# Designing a nanobody against Salmonella serine acetyltransferase

The target is serine acetyltransferase from Salmonella, an enzyme of cysteine biosynthesis. The sequence used here may cover just one domain.

Target sequence: MDIPHHMGIVITKKARIGCNLSLKQNTTVGNKQGLKEDDFIIIGNNVDIGANTCIIGSITIGDNVTIGAMSFVNKSIPANSIYITKKTSEVIPVINHKKWD

Starting nanobody: EVQLVESGGGLVQPGGSLRLSCAASGFSISDYNMAWFRQAPGKEREFVAESVNEDTDVYGASVVGRFTMSRDDSKNTVYLQMNSLRAEDTAVYYCAAKESTDTTNNFPYWGQGTLVTVSS

Here is the predicted structure of the unmutated complex.
Amino acid sequence: MDIPHHMGIVITKKARIGCNLSLKQNTTVGNKQGLKEDDFIIIGNNVDIGANTCIIGSITIGDNVTIGAMSFVNKSIPANSIYITKKTSEVIPVINHKKWD
Amino acid sequence: EVQLVESGGGLVQPGGSLRLSCAASGFSISDYNMAWFRQAPGKEREFVAESVNEDTDVYGASVVGRFTMSRDDSKNTVYLQMNSLRAEDTAVYYCAAKESTDTTNNFPYWGQGTLVTVSS
């Protein structure tokens, strides 16, 4: 498991992690609040988890999975898969300000 | 009674496109995770795609960038748009469903399948 920077990384002790996990900064691998002792997260081999990602629950992430940055994962992911969450942004003008004021 | 009916399979040339449909009855697709699997002759069933929620999909590595899921809640139907088809995409394609609260990779509901043949 490669964690080059310790900031913002939280990993439950009930995680079972294979070889070659890559975790980026500000990422949580944890159980749901209030879950029972038998709740766990299994992460396979060669998994790549993007920054600012939250992985929660009693779930299994298969081998060779890529999870995009800024993802929320609360369901199992099949092996050899890409987890893709669309992100959108808007730029909304400030009503009380004119561009030339 | 839960039913899933696939349609849209057929014969297509390599590099072509095909759109599969899965019409659901007995439940609202808005309460379910809908998925596609495929099985080629002599091979194990392979995960193709899953719609996790409105902004999140999962794709098998062999199809990412070529296949796209979409849904039409008013028709209670999901679609699989297949572009840049290859001979290795030849398979029976199955629609599958599980309740949206199910966090496993197990799908209890399956359609009967639709055959896609990619051949010159």

The site runs from Asn74 to Lys86 of the target, with Ser58 and Ile59 alongside. Ile59 and Ser81 through Thr85 lie in strands, and the rest in loops. Numbering is sequential along each chain, not an antibody scheme. All structures here are generated by a model, and every effect on binding is predicted from them rather than measured.

At the start, the nanobody's CDR2 lies along the target strand, making backbone hydrogen bonds to Ile82, Ile84 and Lys86. CDR3 meets the target loop at Lys75, Ser76 and Pro78, while CDR1 reaches Lys75. Each mutant is made from, and compared with, the best design so far, called the working design.

1. V58I, in CDR2, gives a better predicted binder. Val58 packs only against the target's Tyr83, whereas isoleucine, one carbon larger, also reaches Ile77 and Pro78. Fuller coverage of this nonpolar patch probably explains the gain. Nearby, the binder's Val52 gains contact with target Lys75, and its Asn33 loses a hydrogen bond to that lysine. This becomes the working design.

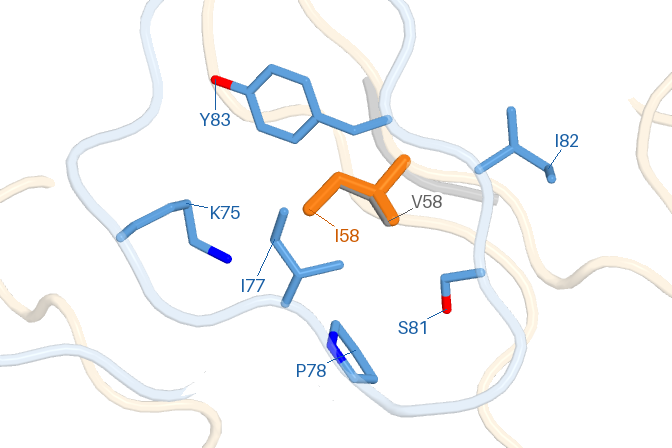
V58I near target Ile77, Pro78 and Tyr83, with the old side chain in gray, the new in orange and target residues in blue. Throughout, dashed lines are the polar contacts of just the one model drawn; the text goes by what most predictions agree on, which may be fewer bonds.

2. With T56V/D57L, both in CDR2, predicted affinity rises. Val56 gives up threonine's hydrogen bond to target Thr85 but packs against both Thr85 and Tyr83. Leu57 keeps aspartate's backbone bond to target Ile84. A less polar CDR2 may cost less to strip of water, though neither substitution is tested alone. Both are carried forward, even though the binder's Ile58 loses touch with Ile77 and Pro78.

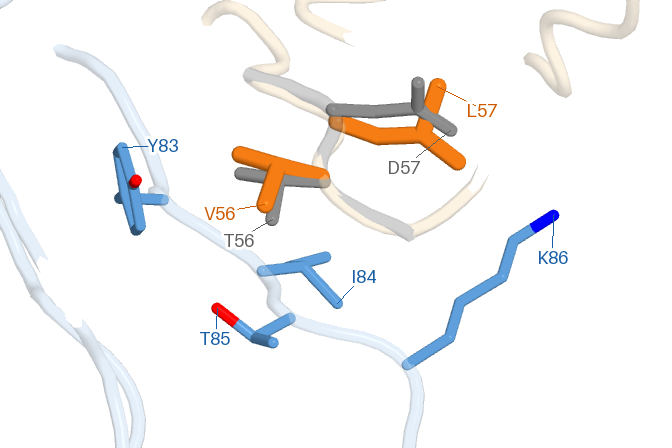
T56V/D57L beside target Tyr83, Ile84, Thr85 and Lys86.

3. N33D, in CDR1, ranks about level with the working design. Asn33 only grazes target Lys75, while aspartate forms a salt bridge with it, and the binder's Ser100 regains a backbone bond there. However, the binder's Glu50 loses its own salt bridge to that lysine, and Val52 and Val56 lose some packing. Trading one charge partner for another seems to bring no net gain, and Asn33 stays.

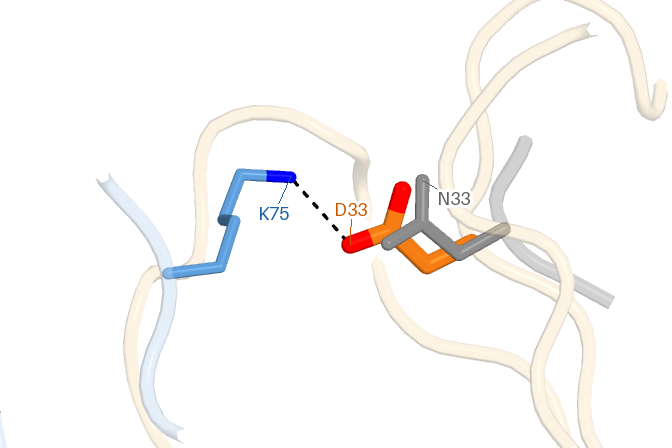
N33D next to target Lys75.

4. N33K/L57V/T104N/N105Q is a far poorer predicted binder, for which the model finds no reliable placement. Lys33 would bring a positive charge toward target Lys75, and Val57 alters a residue bonded to the target strand. In CDR3, Thr104 lightly touches the target loop and Asn105 packs on its Ser76 and Pro78, so both replacements could disturb the fit. Repulsion is plausible, but the four effects cannot be separated. None is kept.

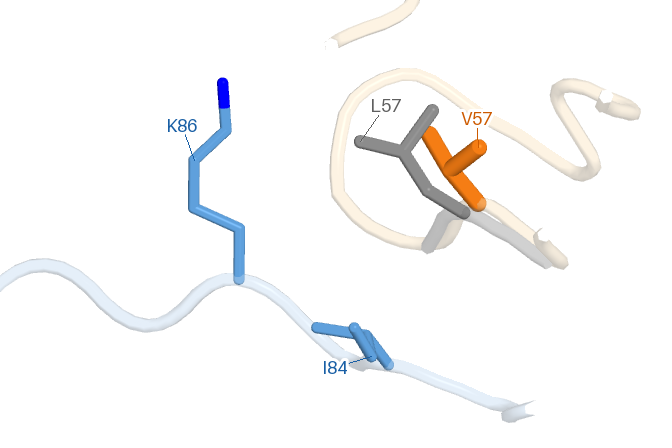
L57V beside target Ile84 and Lys86.

5. I58R is predicted to be very harmful, leaving no trustworthy model of the complex. Ile58 rests against target Tyr83. Arginine is long and charged, and probably cannot settle on this largely nonpolar patch, which also has Lys75 nearby. Isoleucine stays.

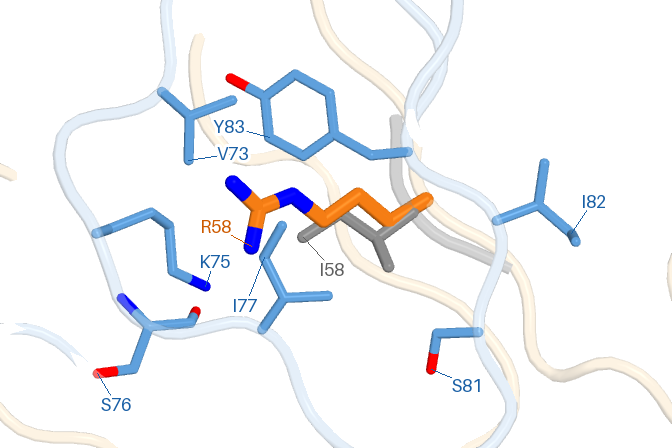
I58R laid onto the working design's pose, near target Lys75, Ile77 and Tyr83.

6. E54G/Y59M/T103F/N105T ranks lower. In CDR2, position 54 still only brushes target Lys86, and Met59 keeps tyrosine's backbone bond to Ile82 and packing on Ile84. In CDR3, Phe103 and Thr105 preserve their predecessors' contacts with target Lys75, Ser76 and Pro78. The binder's framework Ala61 even gains packing on Asn80. The contacts do not explain the decline, and the mutant is set aside.

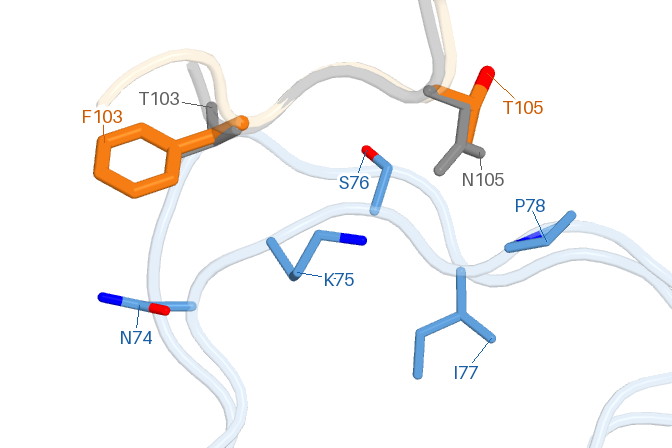
T103F/N105T along the target loop from Asn74 to Pro78.

7. N33D/V52L/L57F/N105T is more likely to bind, by the model. Asp33 again replaces Glu50 as the salt-bridge partner of target Lys75. In CDR2, Leu52 spans target Lys75 and Tyr83, where valine reaches only the lysine. Phe57 keeps the backbone bond to Ile84 and adds packing on Lys86, while Thr105 covers Ser76 and Pro78 as asparagine does. The binder's Ile58 also regains Ile77, and Ser100 its bond to Lys75. Since N33D alone changes little, added packing is a reasonable explanation, but no single substitution can claim it. All four enter the working design.

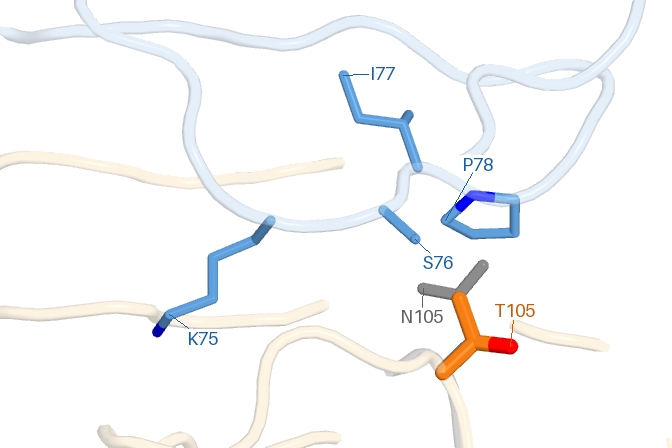
N105T beside target Lys75, Ser76, Ile77 and Pro78.

8. D102N, in CDR3, is predicted to be harmless but brings no benefit. Aspartate and asparagine both make only marginal contact with target Lys75, so the charge is probably too peripheral to matter. The working design keeps Asp102.

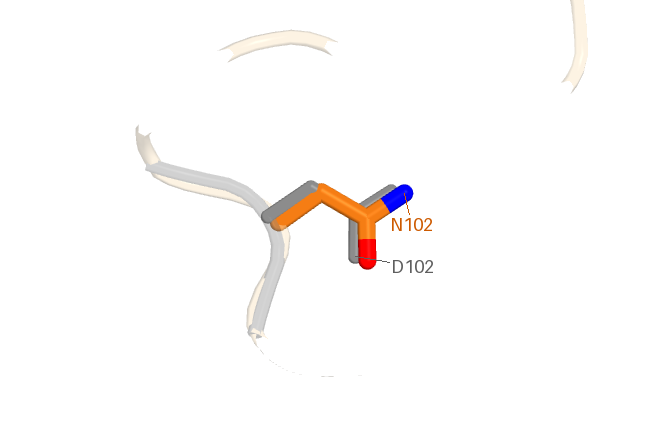
D102N, with no target residue close enough to be drawn.

9. For D55H/T104I, predicted affinity falls sharply, and no dependable binding geometry emerges. Asp55, in CDR2, makes a backbone bond to target Lys86, and histidine removes a negative charge beside that lysine. Isoleucine puts a bulkier, nonpolar group where Thr104 skims target Ser76. This mutant alone cannot apportion the damage, and both substitutions are dropped.

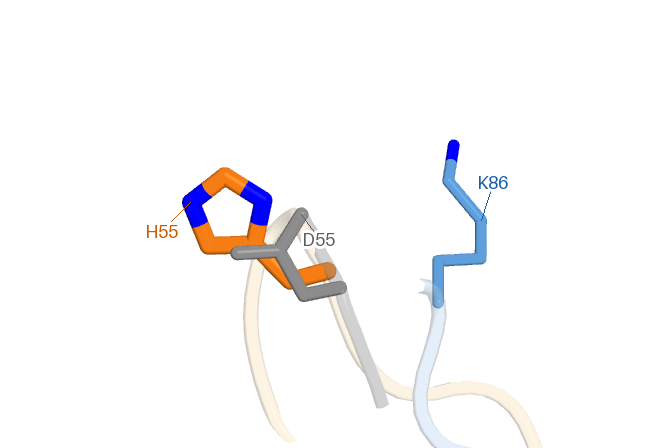
D55H laid onto the working design's pose, beside target Lys86.

10. D55E/F57L leaves the ranking essentially unchanged. Glu55 retains the negative charge and the backbone bond to target Lys86. Leu57, like phenylalanine, bonds to target Ile84 and packs on Lys86, which suggests that an aromatic ring is not required. The working design stays as it is.

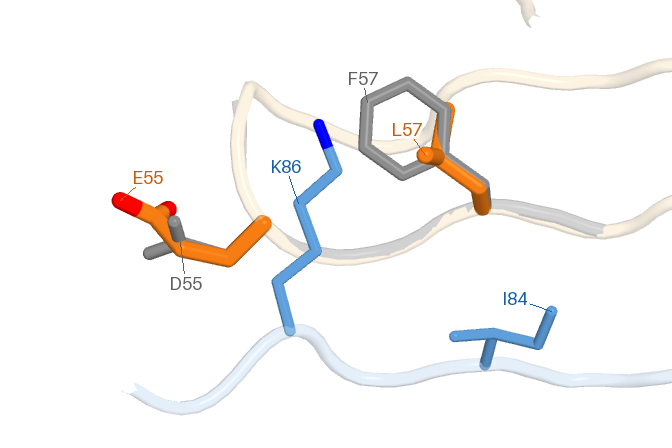
D55E/F57L next to target Ile84 and Lys86.

11. D33N/Y59A is much less likely to bind, by the model. Asn33 gives up the salt bridge to target Lys75. Ala59 keeps the backbone bond to target Ile82 but is too short to pack on Ile84. A close approach of like charges, between binder Lys98 and target Lys75, also disappears. Asparagine and aspartate rank alike in mutant 3, so the loss of tyrosine is the likelier cause, although the background differs. Neither substitution is kept.

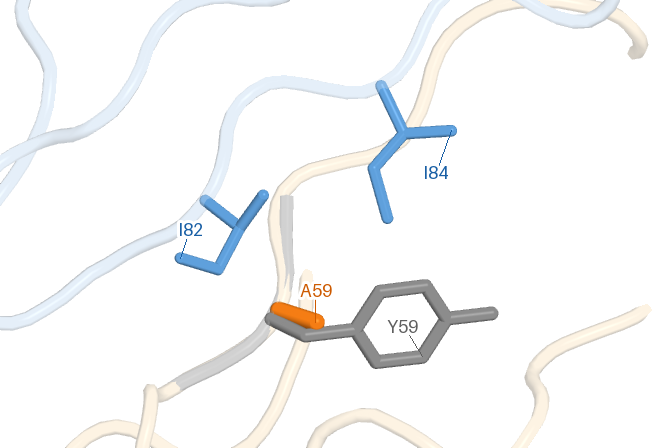
Y59A beside target Ile82 and Ile84.

12. L52F/S100Q makes a poorer predicted binder. Phe52 packs on target Lys75 and Tyr83 as leucine does, and Gln100, in CDR3, keeps serine's backbone bond to Lys75. The binder's Asp33 adds packing on the same lysine. Two larger side chains may crowd it, but the contacts show no clear cause. Leu52 and Ser100 remain.

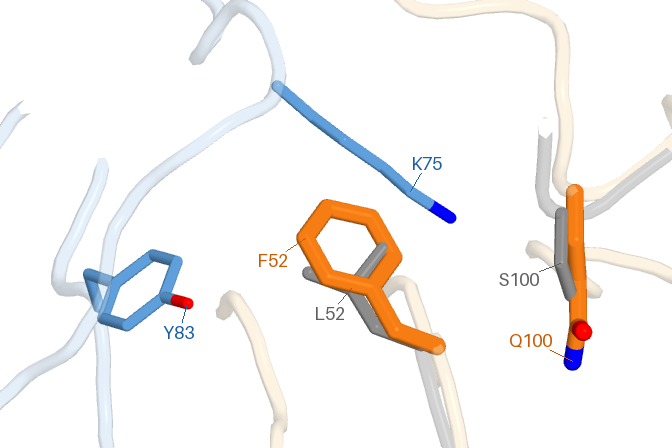
L52F/S100Q around target Lys75 and Tyr83.

13. L52V/T104V is predicted to be harmful. The shorter Val52 still touches target Lys75 but no longer reaches Tyr83. Val104, lacking threonine's hydroxyl, makes no lasting target contact. Its neighbor Thr103 loses packing on Lys75 and a backbone bond to Ser76, and binder Lys98 no longer sits close to Lys75. Both CDR2 and CDR3 lose contacts, so either substitution could contribute. The mutant is discarded.

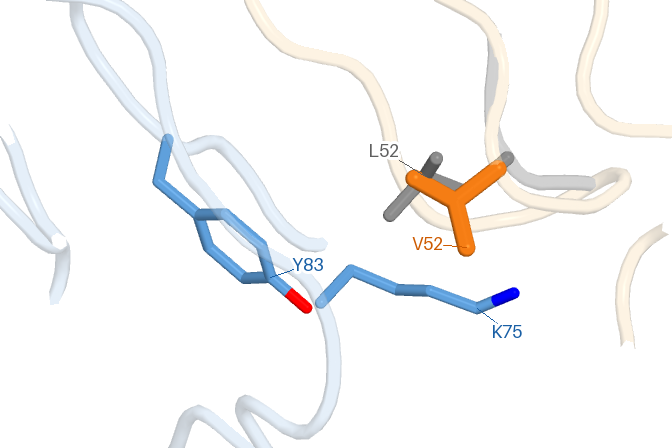
L52V near target Lys75 and Tyr83.

14. T104I on its own lowers predicted affinity. The light contact with target Ser76 disappears, and the binder's Thr103 loses the same contacts as in mutant 13. Two nonpolar replacements with the same effect suggest that Thr104 helps shape CDR3 despite hardly meeting the target, and it is retained. The decline is milder than in mutant 9, implying that D55H adds to the damage there.

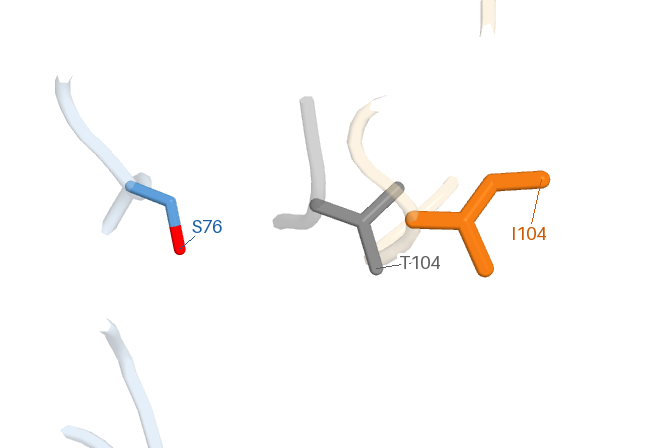
T104I next to target Ser76.

15. D33W/I58L ranks far lower, and the model cannot place it with confidence. Tryptophan removes the salt bridge to target Lys75 and introduces a large ring. Leucine branches differently from Ile58 and may fit less well against target Ile77 and Tyr83. Their separate effects are unknown, and neither is adopted.

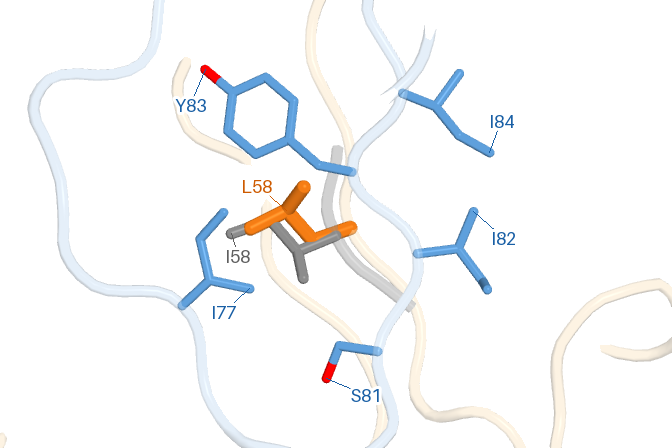
I58L laid onto the working design's pose, near target Ile77 and Tyr83.

16. D33P/I58R/Y59N/S100T is a much poorer predicted binder, with no credible arrangement on the target. It includes Arg58, very damaging by itself in mutant 5. In addition, Pro33 cannot form a salt bridge with target Lys75, Asn59 offers less nonpolar surface to Ile84, and Thr100 adds a branch where the binder's backbone meets Lys75. Arginine may be enough to explain the result. The working design is unchanged.

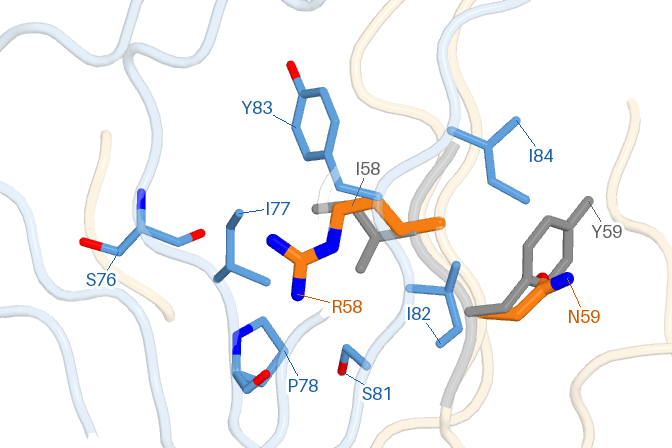
I58R/Y59N laid onto the working design's pose, near target Ile77, Ile82, Tyr83 and Ile84.

The best design overall is mutant 7, carrying N33D/V52L/T56V/D57F/V58I/N105T relative to the start. It is a far better predicted binder than the starting nanobody, and its interface is modelled with confidence.

Final sequence: EVQLVESGGGLVQPGGSLRLSCAASGFSISDYDMAWFRQAPGKEREFVAESLNEDVFIYGASVVGRFTMSRDDSKNTVYLQMNSLRAEDTAVYYCAAKESTDTTTNFPYWGQGTLVTVSS

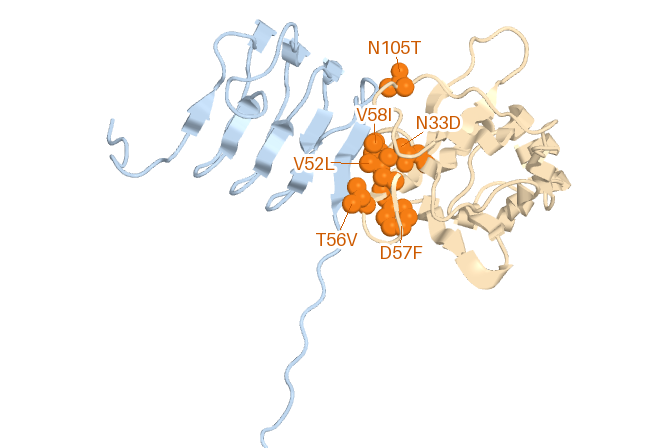
The whole final complex, with the target in pale blue, the binder in pale orange and side chains that differ from the start as orange spheres.

For this target, the predictions favor a CDR2 that pairs with the strand through the backbone of binder positions 55, 57 and 59 and covers it with nonpolar side chains. Leu52, Val56 and Ile58 gather around target Tyr83, Tyr59 covers Ile84, and phenylalanine or leucine at 57 lies against Lys86. The binder's framework Phe47, Ala61 and Val64 extend the interface over target Pro78, Asn80 and Ile82.

The favored designs also keep an acidic residue at binder position 55 and give target Lys75 an acidic partner, either Asp33 or Glu50. In CDR3, binder Ser100, Thr103 and Thr105 hold the target loop, apparently supported by the small, polar Thr104.

The predictions argue most directly against arginine at binder position 58 and a nonpolar residue at 104. On evidence from combined substitutions only, they also disfavor lysine or tryptophan at 33, histidine at 55 and alanine at 59.